Student: The target is the POTRA domain of outer membrane protein assembly factor BamA from Neisseria meningitidis serogroup B: IYVNEIHITGNNKTRDEVVRRELRQMESAPYDTSKLQRSKERVELLGYFDNVQFDAVPLAGTPDKVDLNMSLTER

The starting antibody Fv, numbered sequentially along each chain, is: VH: QVQLLESGGGLVQPGRSLRLSCAASGFTFSNYAMHWVRQPPGKGLEWVSGSSGSGSETVYADSVKGRFTISRDSAKNSLHLQMNSLRVEDTALYYCAKLLLKQPNSLGGGFTFDIWGQGTMVTVSS VL: AIRMTQSPSSLSASVGDRVTITCRASQSIREFLNWYQQKPGKAPNLLIYAASKLQSGVPSRFSGSGSGTDFTLTISSLQPEDFATYYCQQYLDLPATFGGGTKVEIK

Predicted complex (target, then binder):
Amino acid sequence: IYVNEIHITGNNKTRDEVVRRELRQMESAPYDTSKLQRSKERVELLGYFDNVQFDAVPLAGTPDKVDLNMSLTER
Amino acid sequence: QVQLLESGGGLVQPGRSLRLSCAASGFTFSNYAMHWVRQPPGKGLEWVSGSSGSGSETVYADSVKGRFTISRDSAKNSLHLQMNSLRVEDTALYYCAKLLLKQPNSLGGGFTFDIWGQGTMVTVSS
Amino acid sequence: AIRMTQSPSSLSASVGDRVTITCRASQSIREFLNWYQQKPGKAPNLLIYAASKLQSGVPSRFSGSGSGTDFTLTISSLQPEDFATYYCQQYLDLPATFGGGTKVEIK
């Protein structure tokens, strides 16, 4: 399973780039649960968020790929 | 608050046309794919058509391909369904529905419908 | 198209009962399954997405489990407001398809 795009939501005060530079799971790369867990931990360590959640989103007609939706709740 | 309100249903004869509208409010319209789902009286749910947040991608159930056209009007925050060559089998309550997750550019984002309108009834009968 | 089969088609239960509803997919849909509740004359309400994730505002007595082809919705202690029709729906691939529904009636 490959990750196509990573969509970030809930970061009204924090710029996308601040969050994206902490990610270890990459777009256009194999889905890797350990990298995803590390990405979650790194974003949590920024101290800007009460909640950090990833959801896999299937892509129609593309059974080997997913998007990831990262939902953030700012402190 | 997020709201969806359908309109445009009615009683029509087979072979005629109707245009359904869905007015959306309370969210950034272009960020979310929108869909039509129908329910014949006393029966289950059937997906009809979907449009990506930008409107660049559209998809149709096989039963309506070539007859129905989905479209969006970003200026009015409205979703539309042009229904041509209507058949008795198209008789149903038509819901518009919003996806749970933000995915403006693709229909590939999951078909999880968190907000539904109340529906507009279409009856196709001689 | 991925066919979704729900069972039972209807059931009768009393307030306080534990209720389970099953949904089977004709092929693996991994975790990409939703559960909806629909009361007469009303639009469906999303209960559960991704097989087991509870939608905001849904009571904790609702839970979902399963992956692949076999899925279960459980209501741990049925309440009067839970008498409704429940639908599963896969979202792995197009066309999006729904189960035939399970009507939960008062005994």

All structures and binding changes here are computed predictions, not observations.

Is binding worse or better with heavy Gly108His plus light Phe32Trp/Tyr49Leu?

Tutor: Far worse, by prediction. Originally, light Phe32 rests on target Ala56 and Pro58, while the other two residues only graze the target. The variant has no reliable bound structure, and no single replacement can be blamed.

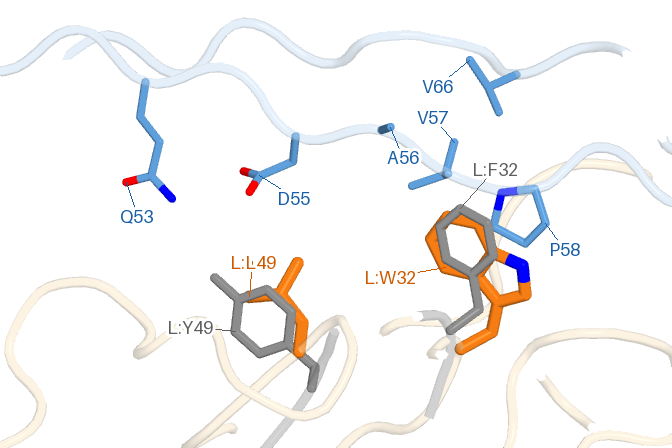
Light Phe32Trp/Tyr49Leu near target Gln53, Asp55, Ala56 and Pro58, with old side chains gray, new ones orange and target residues blue. Throughout, dashed lines are the polar contacts of just the one model drawn; a bond that most other predictions lack is treated as absent in the text.

Student: Does heavy Leu101Phe strengthen binding?

Tutor: Yes, it strengthens predicted binding. Leucine reaches only target Asn69, whereas phenylalanine also covers Asp55 and Val57. The broad ring probably spans these strand residues better, although heavy Gln103 loses its packing against target His7. This variant becomes the incumbent, the design to build on and beat.

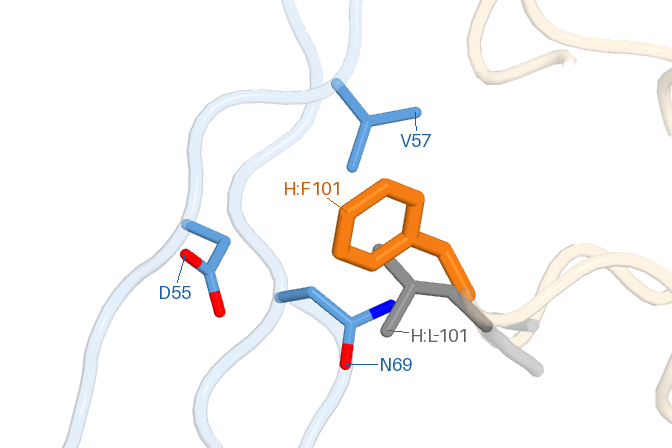
Heavy Leu101Phe with target Asp55, Val57 and Asn69.

Student: If I introduce heavy Gly109Leu, what happens?

Tutor: Predicted binding falls sharply. The glycine's backbone hydrogen-bonds to that of target Pro58, and with leucine the antibody cannot be placed confidently. So close an approach may leave no room for a side chain.

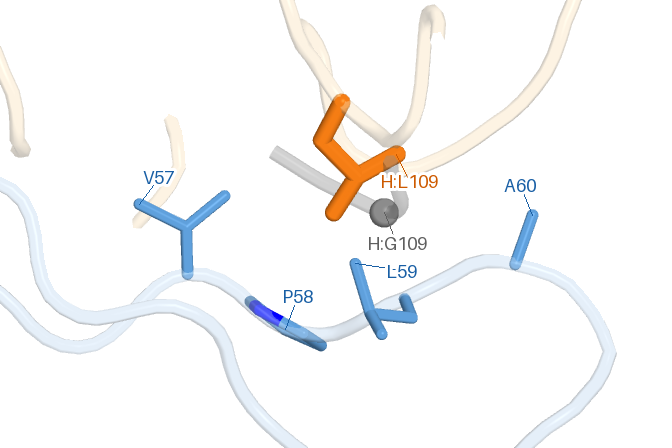
Heavy Gly109Leu beside target Val57 through Ala60.

Student: Does the variant with heavy Leu99Ala plus light Tyr49Arg hold on more tightly?

Tutor: Seemingly yes, in the model, and both replacements join the incumbent. Arginine keeps tyrosine's hydrogen bond to target Gln53 and its packing against Asp55, and adds a salt bridge to that aspartate. Heavy position 99 makes no lasting contact either way. Charge pairing is the likely explanation, but it is not isolated, and hydrogen bonds elsewhere also change.

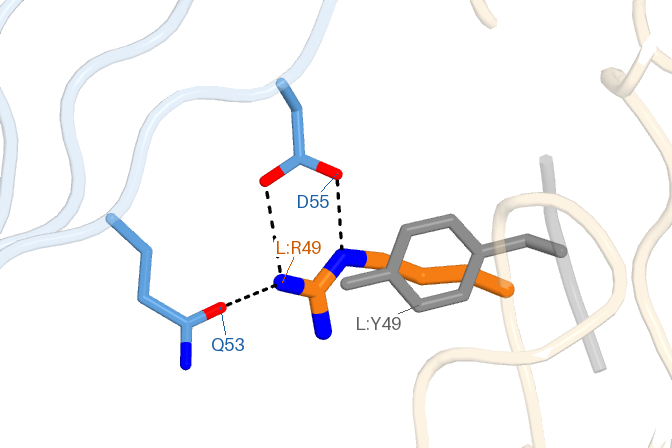
Light Tyr49Arg with target Gln53 and Asp55.

Student: Is binding worse or better with heavy Pro104Leu?

Tutor: Much worse, the prediction says. Proline lies against target His7, while the leucine variant has no dependable binding arrangement, so contacts cannot tell us why.

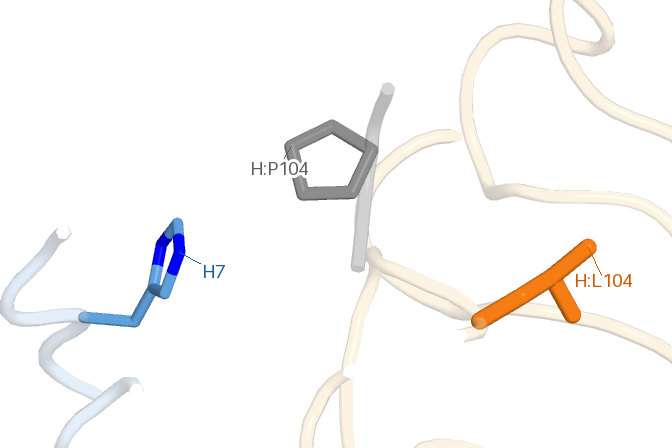
Heavy Pro104Leu near target His7, overlaid on the incumbent's pose.

Student: Does heavy Asn31Asp/Pro104Asn plus light Ser52Phe strengthen binding?

Tutor: No, predicted binding stays about the same, and the incumbent stands. Heavy Asn104 gives up proline's contact with target His7, and the other two positions have no steady contact before or after.

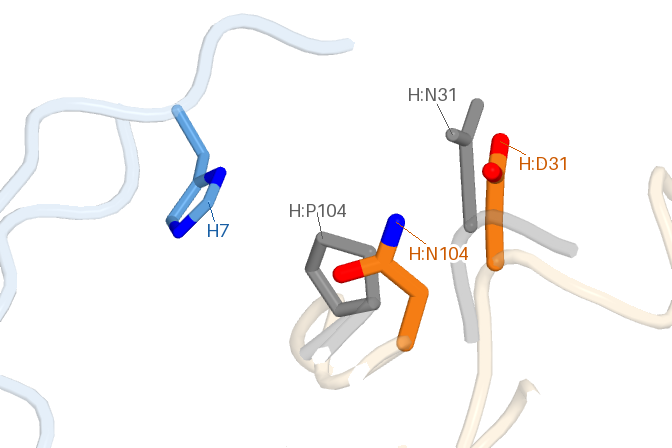
Heavy Asn31Asp/Pro104Asn with target His7.

Student: What happens with heavy Gly109Asn plus light Phe32Asp/Leu92Tyr?

Tutor: Computed binding drops steeply, and no trustworthy complex emerges. All three original residues meet target Pro58, light Leu92 only faintly. Putting a charge against that nonpolar ring could be costly, as could losing the glycine.

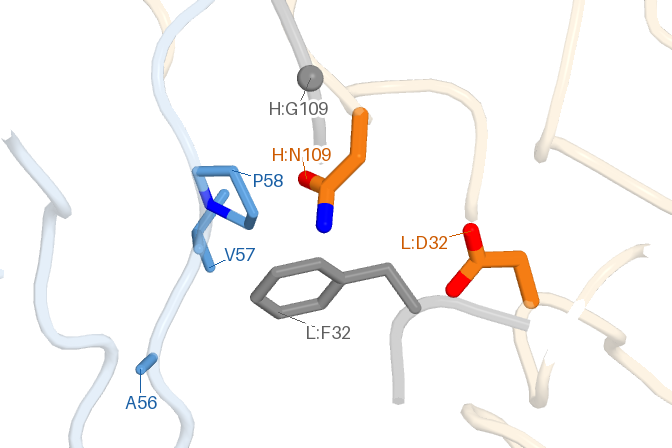
Heavy Gly109Asn and light Phe32Asp with target Ala56, Val57 and Pro58.

Student: Does the light Phe32Tyr/Tyr91Phe variant grip more tightly?

Tutor: Seemingly not; its modelled grip loosens. Both rings still lie against target Pro58, but light position 32 loses its contact with target Ala56.

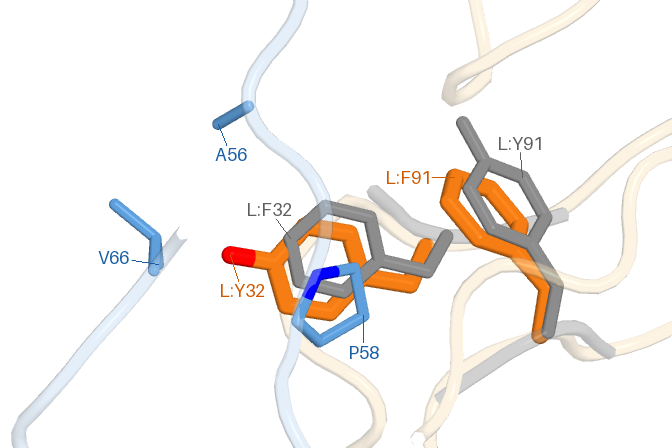
Light Phe32Tyr/Tyr91Phe with target Ala56, Pro58 and Val66.

Student: Is binding worse or better with light Phe32Tyr alone?

Tutor: Neither; it is predicted to be about unchanged, so phenylalanine stays. Tyrosine covers the same target residues, Ala56 and Pro58. That implicates light Tyr91Phe, alone or in combination, in the previous loss, though no contact explains why its hydroxyl would matter.

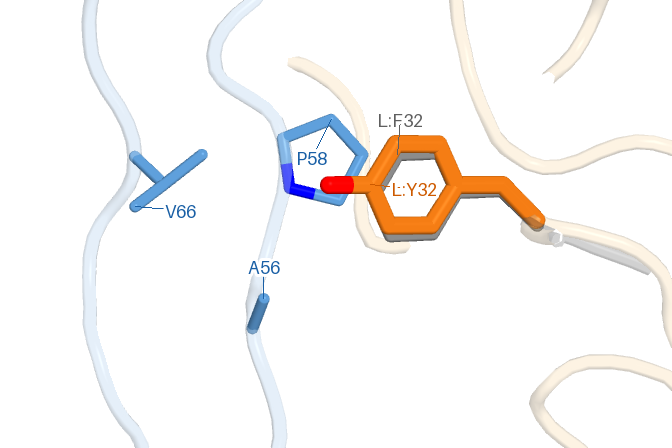
Light Phe32Tyr with target Ala56, Pro58 and Val66.

Student: Does light Arg49Ile/Tyr91Gly/Asp93Tyr strengthen binding?

Tutor: No, predicted binding gets far weaker. Isoleucine forfeits the hydrogen bond to target Gln53 and the salt bridge to Asp55, while glycine removes a ring from target Pro58. Light Tyr93 gains packing against target Pro63, but this and other new contacts apparently cannot compensate.

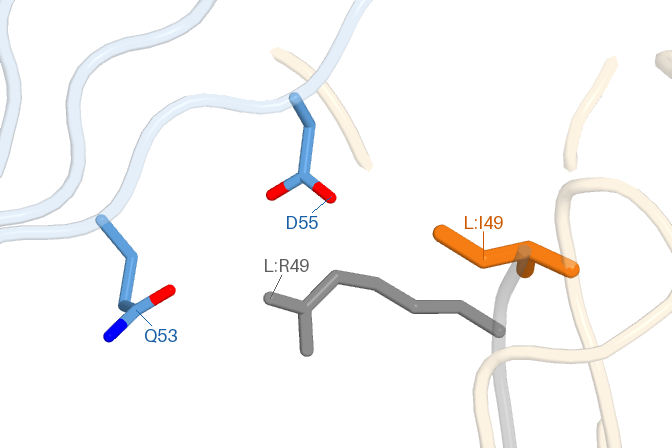
Light Arg49Ile with target Gln53 and Asp55.

Student: Suppose I introduce heavy Pro104Asn by itself. What happens?

Tutor: Expected binding stays put, and the replacement is not kept. Packing against target His7 disappears again, so it seems dispensable. Leucine's problem here is therefore probably its own bulky, nonpolar side chain rather than the loss of proline.

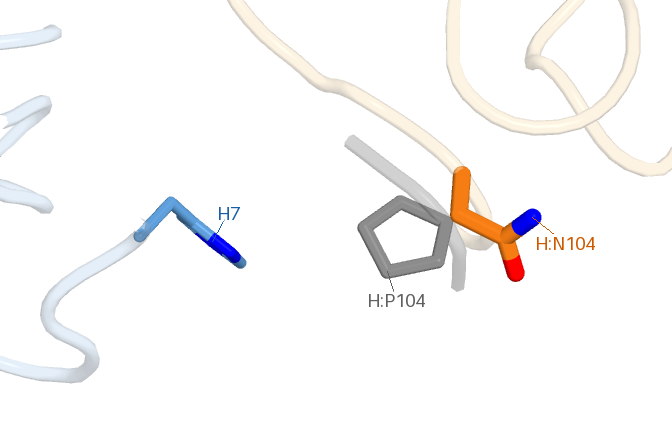
Heavy Pro104Asn beside target His7.

Student: Does the heavy Phe101Gln/Gly110His variant hold on more tightly?

Tutor: Seemingly not; its predicted hold weakens. Glutamine retains target Asn69 but loses Asp55 and Val57, consistent with a ring being useful here. Histidine presses on target Val57, which glycine only brushes, but heavy Lys102 and Pro104 lose contacts. Either replacement could contribute.

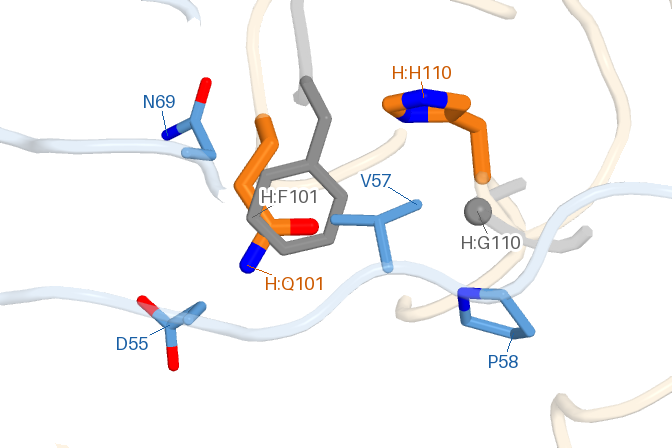
Heavy Phe101Gln/Gly110His with target Asp55, Val57, Pro58 and Asn69.

Student: Is binding worse or better with light Phe32Val/Tyr91Trp?

Tutor: Far worse, as computed. Both positions still touch target Pro58, but valine misses Ala56. The backbone hydrogen bond between heavy Gly109 and target Pro58 gives way to one between heavy Gly108 and target Ala60, suggesting that the loop slips.

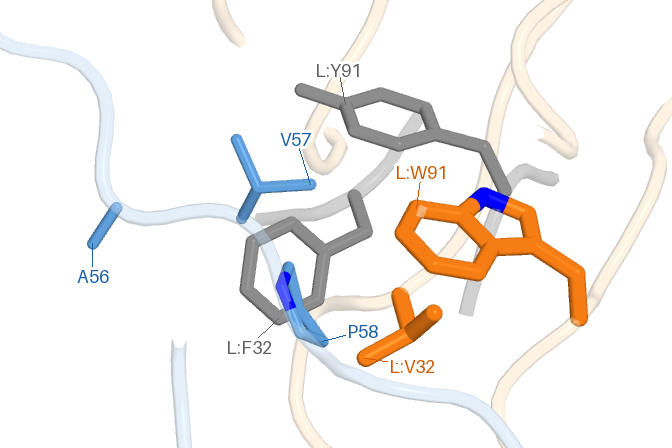
Light Phe32Val/Tyr91Trp with target Ala56, Val57 and Pro58.

Student: Does light Phe32Ile strengthen binding?

Tutor: No, modelled binding gets much weaker. Isoleucine keeps target Pro58 but loses Ala56, and the same exchange of backbone bonds appears. Light Lys53 also loses its hydrogen bond to the backbone of target Phe54. One replacement does all this, so a flat ring probably seats the interface in a way that a branched side chain cannot.

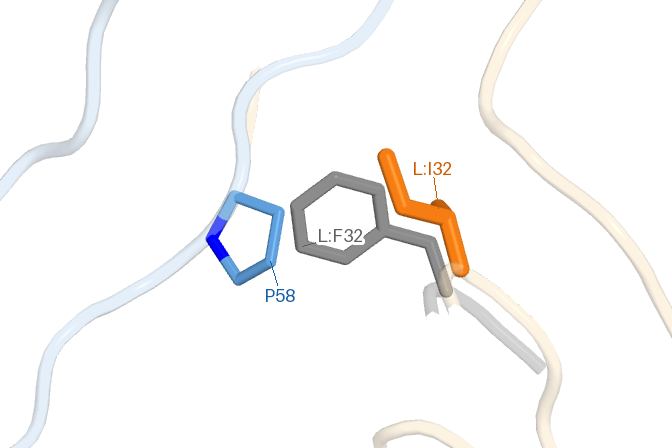
Light Phe32Ile near target Pro58, with the incumbent overlaid on the variant's pose.

Student: What happens if I introduce heavy Tyr32Ser/Pro104Asn/Gly110Leu?

Tutor: Predicted binding increases, making this the incumbent. Heavy Asn104 now keeps proline's packing against target His7 and adds a hydrogen bond to Glu5. Serine drops tyrosine's faint contact with target Thr9, and leucine only skims target Val57. Nearby, heavy Gln103 gains packing against target Leu59 and hydrogen bonds to Asp67 and the Pro58 backbone, while heavy Lys102 lets go of target Ile8 and Thr9. Since Pro104Asn alone is neutral, the gain seems to need at least one of its companions, perhaps to reshape the loop.

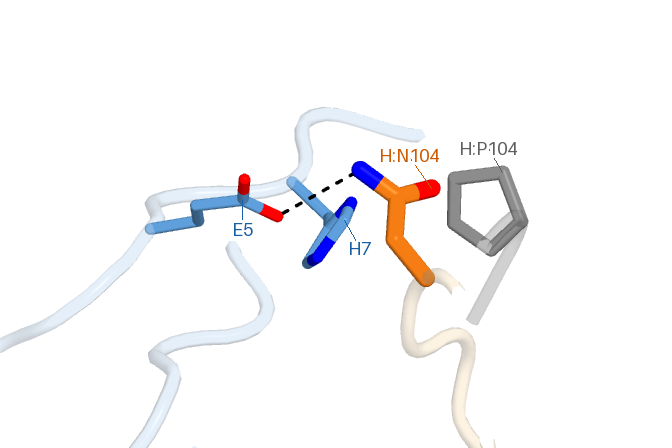
Heavy Pro104Asn with target Glu5 and His7.

Student: Does the heavy Phe101Tyr/Gly109Pro/Leu110Phe variant grip more tightly?

Tutor: Seemingly not; its computed grip loosens. Tyrosine adds a hydrogen bond to target Asp55, and phenylalanine settles against target Val57, Leu59 and Asp67. However, the antibody shifts, and heavy positions 103 and 109 both lose their hydrogen bonds to target Pro58. Proline has no backbone NH to donate, which may outweigh the added contacts.

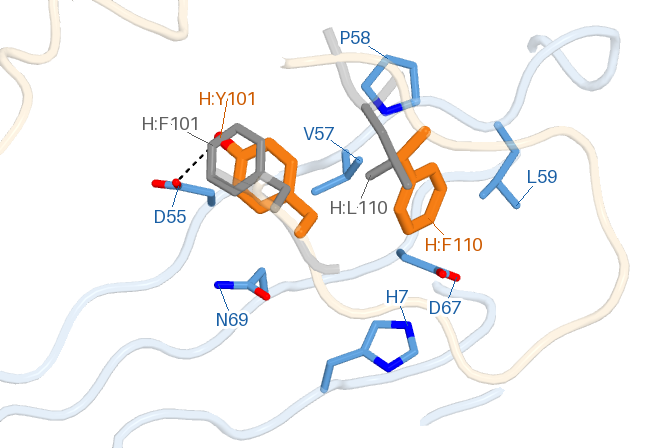
Heavy Phe101Tyr/Leu110Phe with target Asp55, Val57, Leu59, Asp67 and Asn69.

Student: Is binding worse or better with heavy Lys102Thr?

Tutor: Far worse, in the prediction. Lysine's backbone hydrogen-bonds to target Asn69, whereas threonine merely grazes His7, Thr9 and Asn69. Heavy Gln103 also loses its hold on target Pro58 and Leu59. Threonine branches close to the backbone, so it may distort the loop.

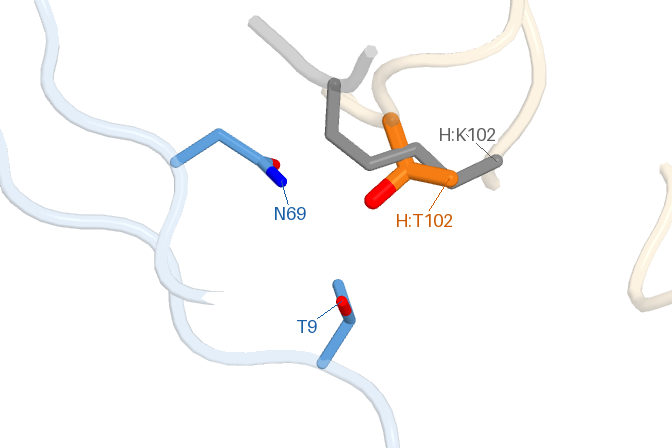
Heavy Lys102Thr with target Thr9 and Asn69.

Student: Does light Phe32Leu strengthen binding?

Tutor: No, predicted binding gets far weaker. With the ring gone from target Ala56 and Pro58, no convincing complex forms. Being hydrophobic again appears insufficient here.

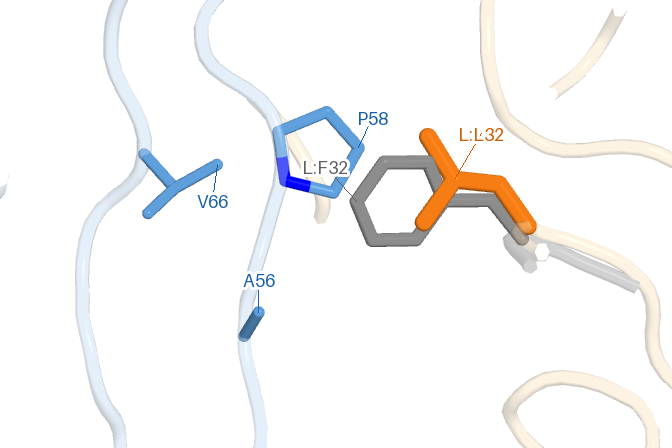
Light Phe32Leu near target Ala56, Pro58 and Val66, overlaid on the incumbent's pose.

Student: Which design is best overall?

Tutor: The incumbent, carrying heavy Tyr32Ser/Leu99Ala/Leu101Phe/Pro104Asn/Gly110Leu and light Tyr49Arg. Its interface is confidently modelled, and it is predicted to bind far better than the start: VH: QVQLLESGGGLVQPGRSLRLSCAASGFTFSNSAMHWVRQPPGKGLEWVSGSSGSGSETVYADSVKGRFTISRDSAKNSLHLQMNSLRVEDTALYYCAKALFKQNNSLGGLFTFDIWGQGTMVTVSS VL: AIRMTQSPSSLSASVGDRVTITCRASQSIREFLNWYQQKPGKAPNLLIRAASKLQSGVPSRFSGSGSGTDFTLTISSLQPEDFATYYCQQYLDLPATFGGGTKVEIK

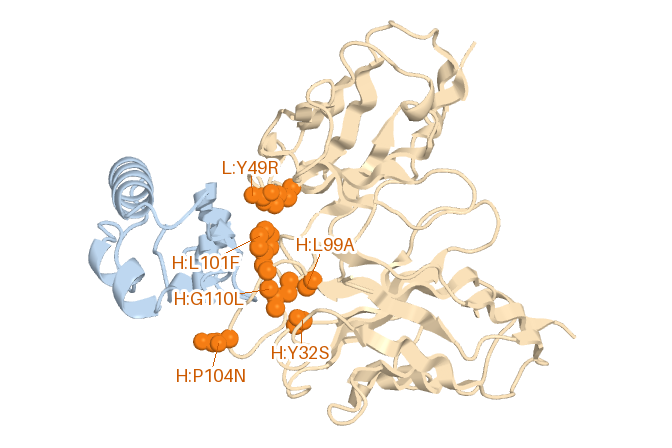
The final complex, with the target pale blue, the binder pale orange and side chains that differ from the start as orange spheres.

Student: What does this target want from a binder?

Tutor: The predictions favor aromatic rings around target Pro58: phenylalanine or tyrosine at light 32 and tyrosine at light 91, with glycine at heavy 109 supplying a backbone hydrogen bond. They favor positive charge beside target Asp55, from light Arg49 and Lys53, and phenylalanine at heavy 101 across target Asp55, Val57 and Asn69. Heavy Lys102, Gln103 and Asn104 add hydrogen bonds, though the asparagine bonds only in combination with other replacements.

They disfavor aliphatic side chains at light 32, threonine at heavy 102, leucine at heavy 104 and every variant tried that replaces heavy Gly109. Extra contacts elsewhere do not appear to make up for disturbing the fit around target Pro58.